Editing a minibinder against a Kutzneria DUF6879 protein

The starting design is a 68-residue minibinder that lays two helices against its target, a DUF6879 domain-containing protein from Kutzneria.

Target sequence: MTRISRDQFQDLFSRFERSAWRLETQGWYDEPDEGALLAQWLADPDAGAQATLEWFADWPELIVAQVAEGKRYARVRVLTEPPTDYLRWQLGVITAPAVAAGEDIRVLPADTAAGLTLGAADFWLFDDSTAAVLDFEHGQVIGADLIAGPAVEQFRAIRATAWDHALRFEEYQRRQ

Starting design: MTKEEIEFRIEVLKSVAERLRKKGKSVEDVVEILAKFLVNQADKYDSLDTTFYVDDENVTFLIKNDNQ

In silico complex, binder last:
Amino acid sequence: MTRISRDQFQDLFSRFERSAWRLETQGWYDEPDEGALLAQWLADPDAGAQATLEWFADWPELIVAQVAEGKRYARVRVLTEPPTDYLRWQLGVITAPAVAAGEDIRVLPADTAAGLTLGAADFWLFDDSTAAVLDFEHGQVIGADLIAGPAVEQFRAIRATAWDHALRFEEYQRRQ
Amino acid sequence: MTKEEIEFRIEVLKSVAERLRKKGKSVEDVVEILAKFLVNQADKYDSLDTTFYVDDENVTFLIKNDNQ
């Protein structure tokens, strides 16, 4: 297990070869610009959605290019019950464009997640072989623990469990 | 996929292609990206016959539904 900085964590996205898979377990994160965009959306959903999509436009562009090169991005987002404002905003505004760009996003309802043993940690699993377990301070990623070798098997098992029980985003959306 | 879901996906791809063109990607490069993307997403689009073209000013998608 190796501790890495935020900058070293960000560099992993330039280095993986085949796949990046994420478990998102929190009802809220403090990513740059998101606080202001969420506030704008809560005050005026139409104007806020437009501002959010303009801010978000680089992500679908990145994902289309990555998928064109044969790479896969996927994630499971664990929900709260009721969903937080943050989750409602994410799922209502940016998730559909990300899915359309080729990101494979699934949603895990809170009651389903409570019956599983996923742990509380967010992580990325790169190339089925390296787990980056995220460390947060006040909702922001400050670093990660890298895990490789036999210890990665526990993260593959968590991924399989979460993935098999989560709804594809478009199925989730149709149910709403 | 519903018709609305397909149309939204196409609108996202069109927007991505237009942004790449505005950033200076050549027509040939954008066509290659879109073609490779669609090949790698074939399981999502297998019931559709989708044609696109790119020129200096435009990205256009044409969709033919195999169920018609």
């Amino acid at each position: 297990m190796t501790r890495i900085s935020r900058d070293q964590f960000q560099d992993l996205f330039s280095r993986f070869e085949r796949s990046a898979w994420r478990l998102e377990t929190q009802g809220w994160y403090d990513e740059p610009d998101e606080g202001a965009l969420l506030a704008q959306w809560l005050a005026d959903p139409d104007a806020g959605a437009q501002a959010t999509l303009e801010w978000f436009a680089d992500w679908p562009e990145l994902i289309v290019a990555q998928v064109a090169e044969g790479k896969r991005y996927a994630r499971v987002r664990v929900l709260t019950e009721p969903p937080t404002d943050y989750l409602r905003w994410q799922l209502g505004v940016i998730t559909a464009p990300a899915v359309a760009a080729g990101e494979d996003i699934r949603v895990l309802p809170a009651d389903t997640a409570a019956g599983l043993t996923l742990g509380a940690a967010d992580f990325w699993l790169f190339d089925d072989s390296t787990a980056a377990v995220l460390d947060f301070e006040h909702g922001q990623v400050i670093g990660a623990d890298l895990i490789a070798g036999p210890a990665v098997e526990q993260f593959r098992a968590i991924r399989a469990t979460a993935w098999d029980h989560a709804l594809r985003f478009e199925e989730y959306q149709r149910r709403q | 996929m519903t018709k609305e879901e397909i149309e939204f996906r196409i609108e996202v791809l069109k927007s991505v292609a237009e942004r790449l063109r505005k950033k200076g990607k050549s027509v040939e490069d954008v066509v290659e990206i879109l073609a490779k993307f669609l090949v790698n997403q074939a399981d999502k689009y297998d019931s559709l016959d989708t044609t696109f073209y790119v020129d200096d000013e435009n990205v256009t998608f044409l969709i033919k539904n195999d169920n018609q």

On the binder's first helix, Phe8, Val12 and Val16 cover a largely nonpolar target surface that includes Pro60, Val64, Pro97 and Ala100. Salt bridges flank this patch: binder Glu5 and Arg9 pair with target Arg174 and Glu170, and binder Arg19 and Lys23 with target Asp58 and Glu61. From the second helix, Phe37 rests on target Val64, Val67, Ala101 and Gly102.

All structures and binding changes here are computed predictions, not measurements. Each candidate is compared with the parent sequence, meaning the best design so far, and edits always refer to binder residues.

Does predicted binding get worse or better with Val31Thr, Lys44Glu and Asp66Lys? Better, most likely. Lys44 has no steady partner, whereas Glu44 forms a salt bridge with target Arg168, though it also lies near the like-charged Glu170. Positions 31 and 66 make no lasting target contact before or after. The new charge pair is the plausible cause, but the edits are not tested separately. All three pass into the parent sequence.

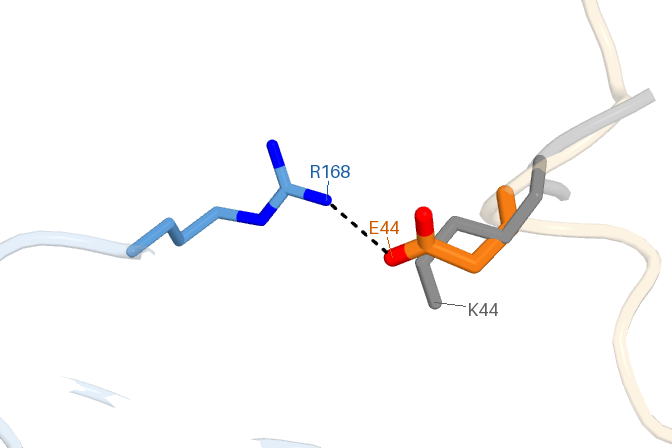
Lys44Glu beside target Arg168, with the old side chain in gray, the new one in orange and target residues in blue. The close-ups each come from a single predicted structure, whose polar contacts are dashed; the discussion ignores those that don't recur across predictions.

Would Arg9Pro, Val16Trp and Lys23His disrupt binding? Yes, severely, by the prediction. The candidate has no reliable placement on the target. In the parent, Arg9 and Lys23 form salt bridges and Val16 fits against target Pro60, Glu61 and Val64. Proline tends to break a helix, tryptophan may crowd that site, and histidine is mostly uncharged, so any of them could contribute.

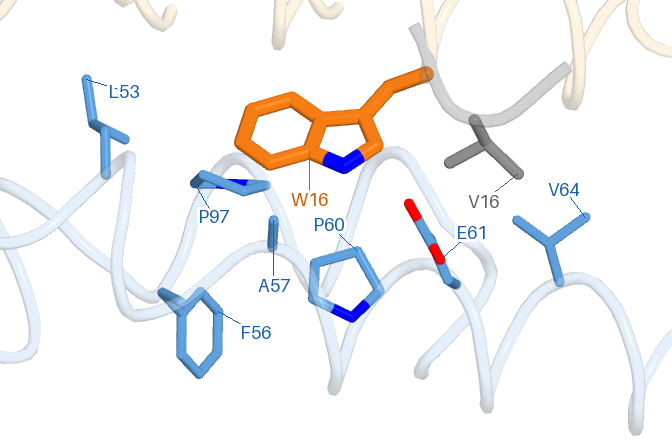
Val16Trp among target residues including Pro60, Glu61 and Val64.

In which direction do Asn40Gln and Leu48Val shift affinity? Upward; affinity likely rises. On the second helix, Asn40 hydrogen-bonds to the backbone of target Val67 and Ala68. The longer Gln40 gives up those bonds and lies against Val67 and Gly70, perhaps a better fit. Binder Glu5 and Glu44 also no longer sit close to the negative charge of target Glu170. Position 48, on a strand, stays clear of the target but could act through the fold. Both edits join the parent sequence.

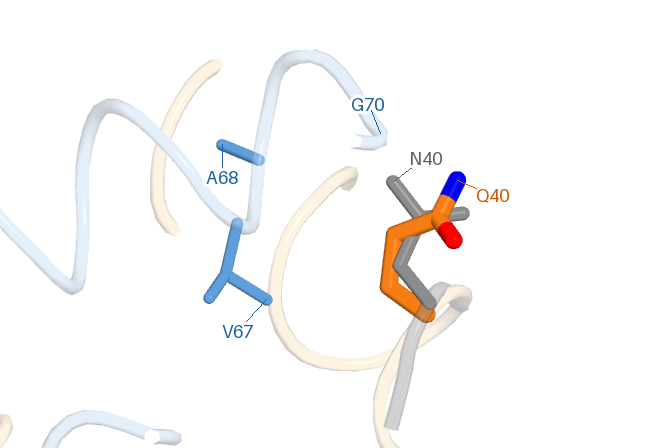
Asn40Gln with target Val67, Ala68 and Gly70.

Do Val12Ile, Gln40Asn and Asp55Leu make this a weaker binder? Yes, it is predicted to be weaker. Ile12 meets target Pro97 and Ala100 just as valine does, and position 55 is away from the interface. Asn40 regains its backbone hydrogen bonds but loses target Gly70, and binder Glu5 again approaches target Glu170. This mirrors the previous candidate and strengthens the case for glutamine at 40.

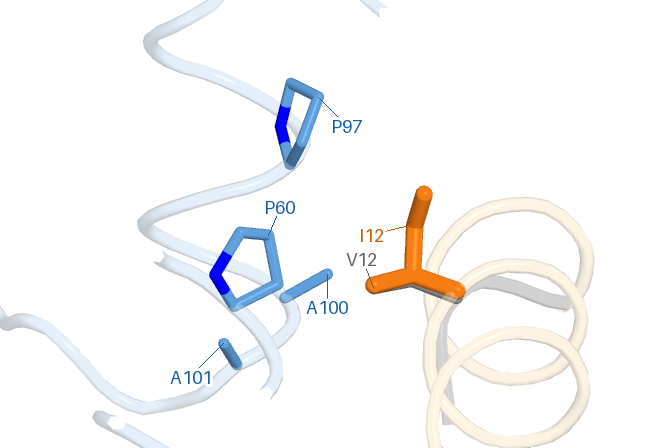
Val12Ile near target Pro97 and Ala100.

With Arg9Lys and Phe37Glu, is binding increased, decreased or unchanged? Greatly decreased, according to the model. Lys9 hydrogen-bonds to the backbone of target Ala100 but lacks arginine's salt bridge to Glu170. Glu37 still reaches target Val64 and Val67 but loses Ala101 and Gly102. Replacing a broad nonpolar ring with a charge is probably costly on such an oily surface.

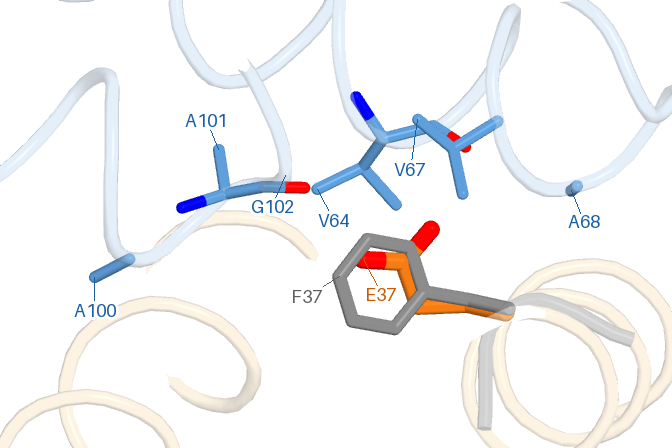
Phe37Glu with target Val64, Val67, Ala101 and Gly102.

Would one expect Val12Ala, Arg19Lys and Glu44Gly to bind less well than the parent sequence? Yes, far weaker binding is expected. The model cannot settle on a binding position. Alanine offers less surface to target Pro97 and Ala100, and lysine may not reproduce arginine's pairing with Asp58 and Glu61. Glycine removes the charge facing target Arg168 and may also loosen the second helix.

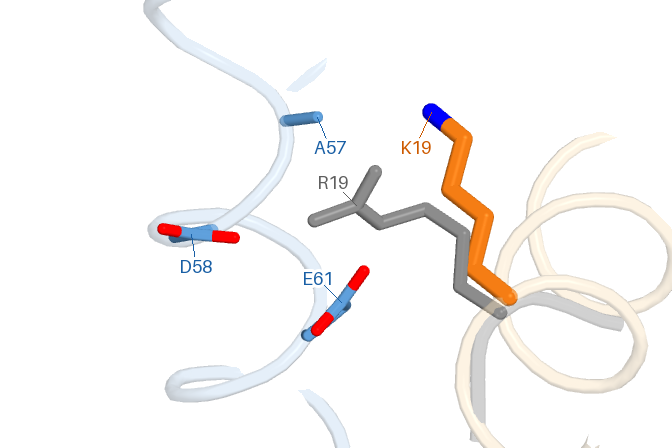
Arg19Lys with target Ala57, Asp58 and Glu61.

Is binding worse or better with Leu20Arg and Phe37His? Much worse, most likely. Here too the docking is uncertain. Leu20 only grazes target Glu61, while Phe37 covers the nonpolar patch around Val64 and Val67. Histidine keeps a ring but is smaller and more polar. Two polar replacements for Phe37 have now accompanied large predicted losses, which suggests that this site needs a hydrophobic group.

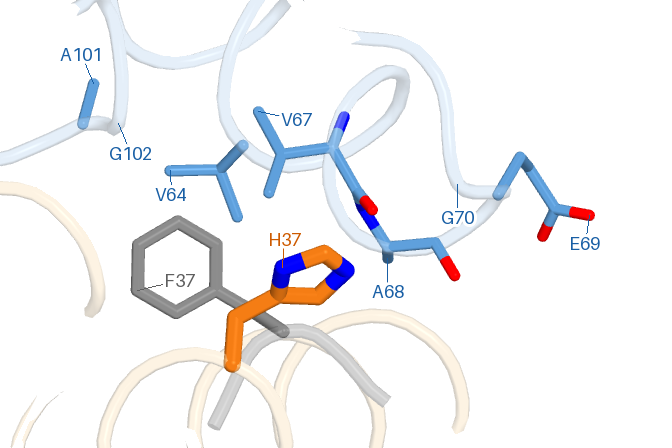
Phe37His, laid onto the earlier design's pose, with target Val64, Val67, Ala101 and Gly102.

Would Val16His, Gln40Trp and Glu44Tyr disrupt binding? Yes, a major disruption is predicted. His16 retains target Pro60 but loses Glu61 and Val64. Trp40 adds target Ala68 to its neighbours, and Tyr44 exchanges the Arg168 salt bridge for a hydrogen bond to target Asp104. Binder Arg9 also picks up target Val99. The new contacts apparently do not make up for those lost.

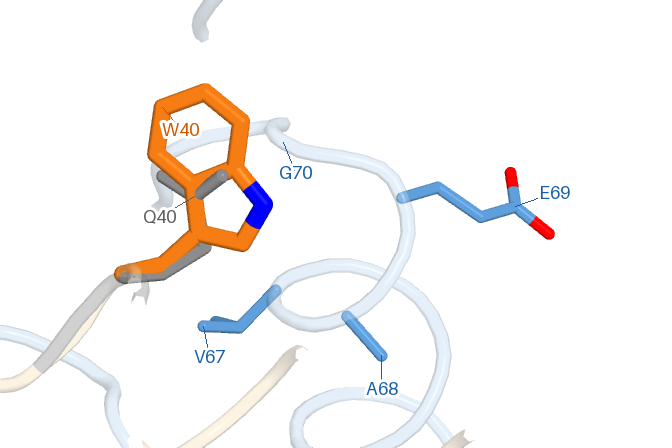
Gln40Trp with target Val67, Ala68 and Gly70.

Which way do Glu5Val, Val12Ala and Val16Ala move affinity? Downward; affinity likely drops. Val5 cannot form the salt bridge to target Arg174, Ala12 only brushes Ala100, and Ala16 keeps just Val64. Binder Ile33 settles against target Ala68, but the first helix now covers less of the target, which may explain the decline.

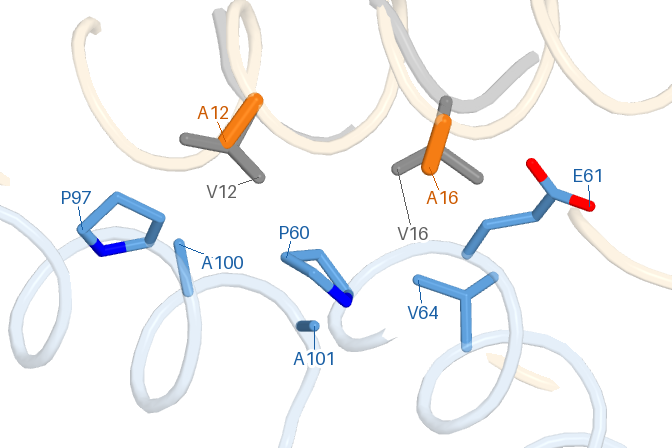
Val16Ala and Val12Ala with target Pro60, Glu61, Val64, Pro97 and Ala100.

Do Val16Tyr, Lys36Trp and Gln41Val weaken the binder? Yes, it is modelled as far weaker. No dependable complex emerges. In the parent, Lys36 and Gln41 lean on target Ala68 and Val67, and both contacts are put at risk. Every ring tried at position 16 has come with a large predicted loss, so that site probably suits a compact side chain.

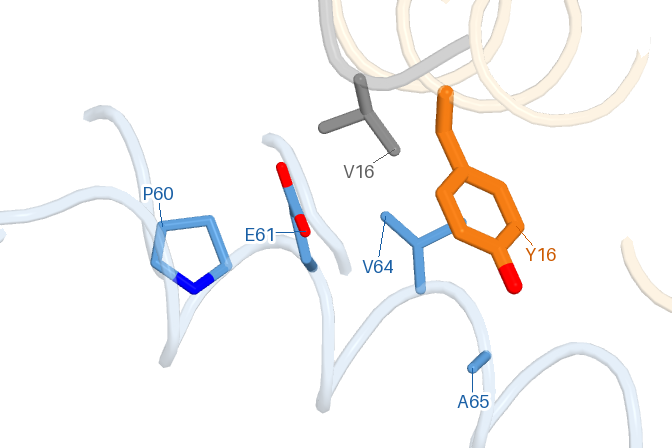
Val16Tyr with target Pro60, Glu61, Val64 and Ala65.

Do Glu5Asp, Leu13Met and Ile33His leave binding increased, decreased or unchanged? The prediction is a decrease. The shorter Asp5 keeps the salt bridge to target Arg174 but puts its charge near Glu170, a possible repulsion. Met13 loses leucine's light touch on target Val64 and Ala100, while His33 presses more firmly on Val64 and Ala65 than isoleucine does.

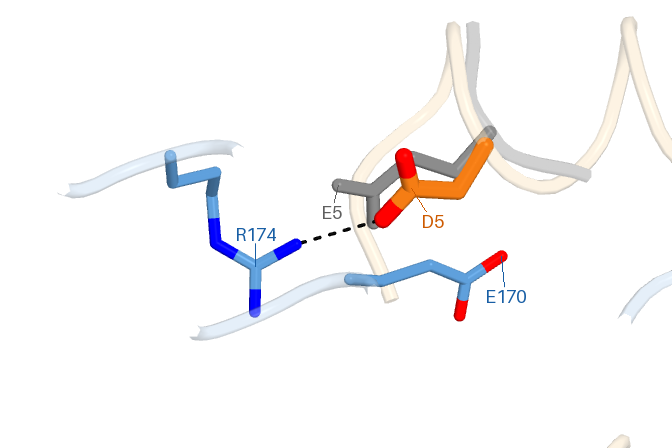
Glu5Asp with target Glu170 and Arg174.

Should Glu44Trp and Tyr45Met bind less well than the parent sequence? Yes, weaker binding is anticipated. Neither new side chain holds a target contact, so the salt bridge to Arg168 and a faint touch on Ala100 disappear. Nearby, binder Gln40 loses target Gly70 and binder Gln41 loses Val67. Removing the acid at 44 may loosen this end of the second helix from the target.

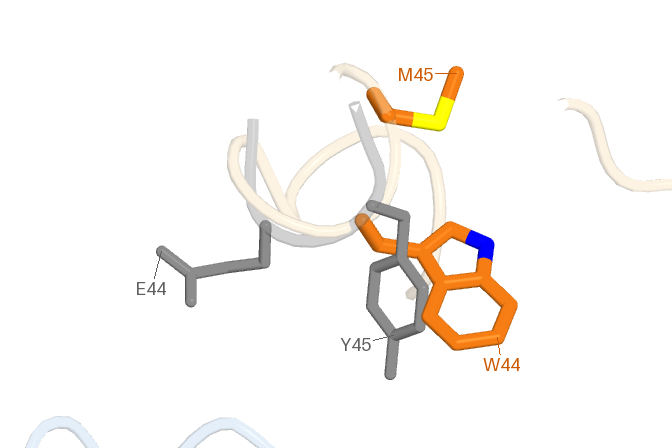
Glu44Trp and Tyr45Met, with the old binder laid onto the new pose and no target residue close enough to be drawn.

Does binding get worse or better with Leu20Phe, Gln40His and Glu44Asp? Most likely neither. Phe20 makes fuller contact with target Glu61, and His40 keeps Val67 and Gly70 while adding Ala68. Asp44 preserves the salt bridge to target Arg168, suggesting that charge matters more than length there. With no clear gain, the parent sequence stays.

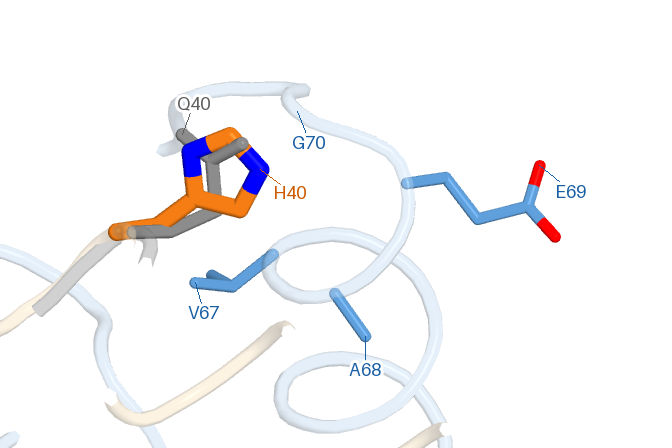
Gln40His with target Val67, Ala68 and Gly70.

Would Phe8Lys and Ile33Glu disrupt binding? No, predicted binding looks undisturbed. Lys8 gives up all of phenylalanine's packing on target Ala96, Pro97 and Ala100. Meanwhile, Glu33 lies against target Val64 and Ala65, and binder Met1 reaches Glu170. Either these gains compensate or Phe8 matters less than its contacts imply. Neither edit is kept.

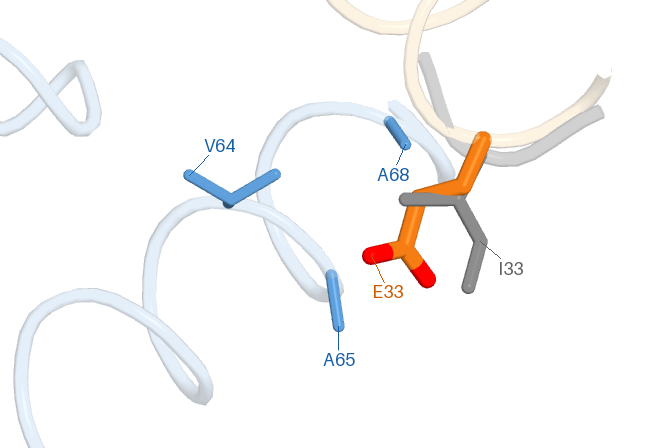
Ile33Glu with target Val64, Ala65 and Ala68.

In which direction do Ile10Leu and Asp55Thr shift affinity? Neither; affinity is likely unchanged. Both positions, on the first helix and a strand respectively, stay out of steady contact with the target. Binder Phe8 slips off target Ala100 at no evident cost, and the parent sequence is retained.

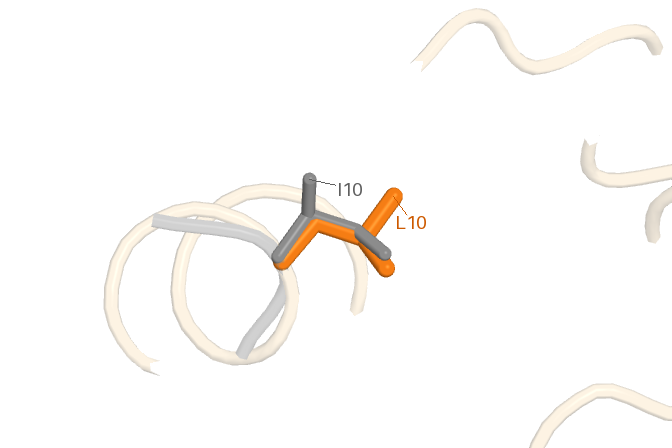
Ile10Leu, with no target residue close enough to be drawn.

Do Val12Ser and Arg19Ser make a weaker binder? Not weaker, just about equivalent in the prediction. Ser12 only skims target Ala100, and Ser19 replaces the salt bridges to Asp58 and Glu61 with a hydrogen bond to Glu61. The contacts do not explain this tolerance, though binder Lys23 remains available to pair with those acids. Earlier losses involving positions 12 and 19 may therefore owe much to the accompanying edits. The parent sequence stands.

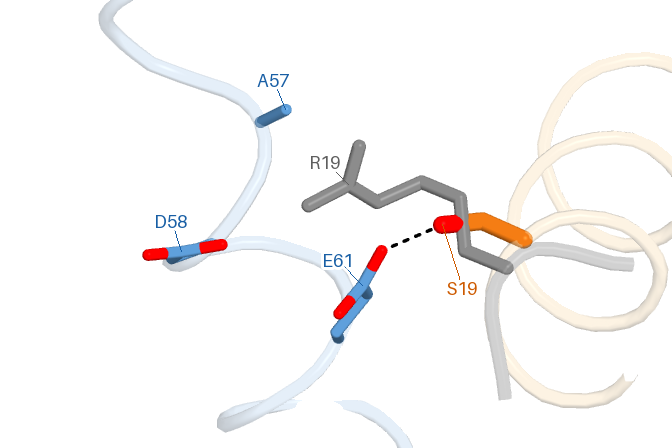
Arg19Ser with target Ala57, Asp58 and Glu61.

With Phe8Tyr, Leu13Gln and Ile33Thr, is binding increased, decreased or unchanged? Sharply decreased, the model predicts. Tyr8 loses target Pro97, Gln13 hydrogen-bonds to the backbone of Ala100, and Thr33 just grazes Val67 and Ala68. These modest changes do not readily account for so large a drop. Since positions 8 and 33 tolerate charged residues, one possibility is that Leu13 supports the binder's core.

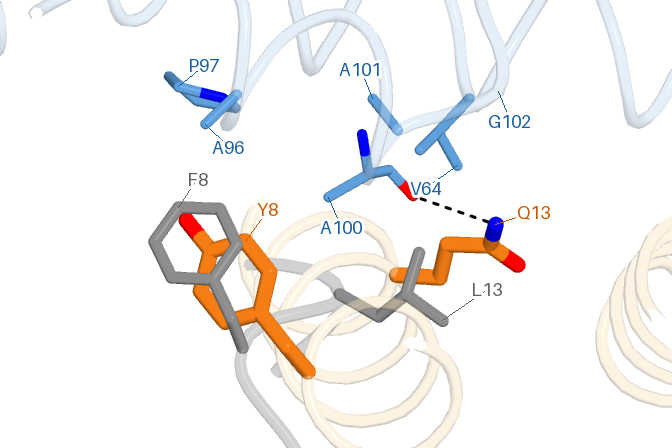
Phe8Tyr and Leu13Gln with target Val64, Ala96, Pro97 and Ala100.

The best design overall carries Val31Thr, Asn40Gln, Lys44Glu, Leu48Val and Asp66Lys. Its interface is modelled with confidence, and its predicted binding is far better than that of the starting design.

Final design: MTKEEIEFRIEVLKSVAERLRKKGKSVEDVTEILAKFLVQQADEYDSVDTTFYVDDENVTFLIKNKNQ

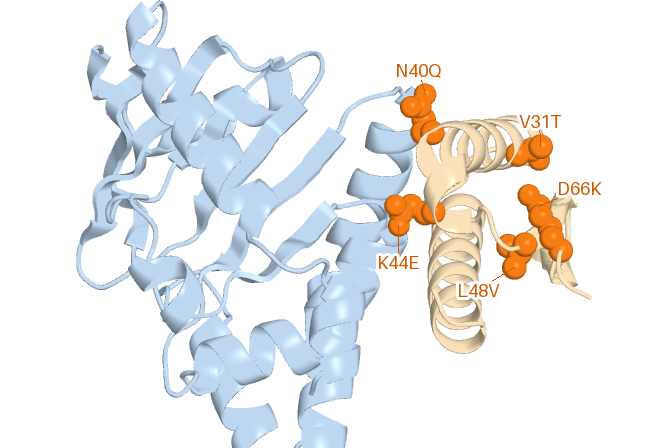
The whole final complex, with the target in pale blue, the binder in pale orange and the side chains that differ from the start as orange spheres.

Because the edits come in groups, preferences at single positions remain inferences. At the centre of the interface, the predictions favor a compact nonpolar residue such as Val16 against target Pro60 and Val64, and a hydrophobic ring such as Phe37 over Val64, Val67 and Ala101, with leucine retained at 13. At the rim, they favor Gln40, or possibly histidine, reaching target Gly70, and an acid at 44 facing Arg168. They also favor keeping Glu5 and Arg9 opposite target Arg174 and Glu170. Binder positions 8, 12, 19 and 33 look more forgiving. The changes to avoid, by these predictions, are rings at 16, polar side chains at 37, proline in the first helix and loss of the negative charge at 44.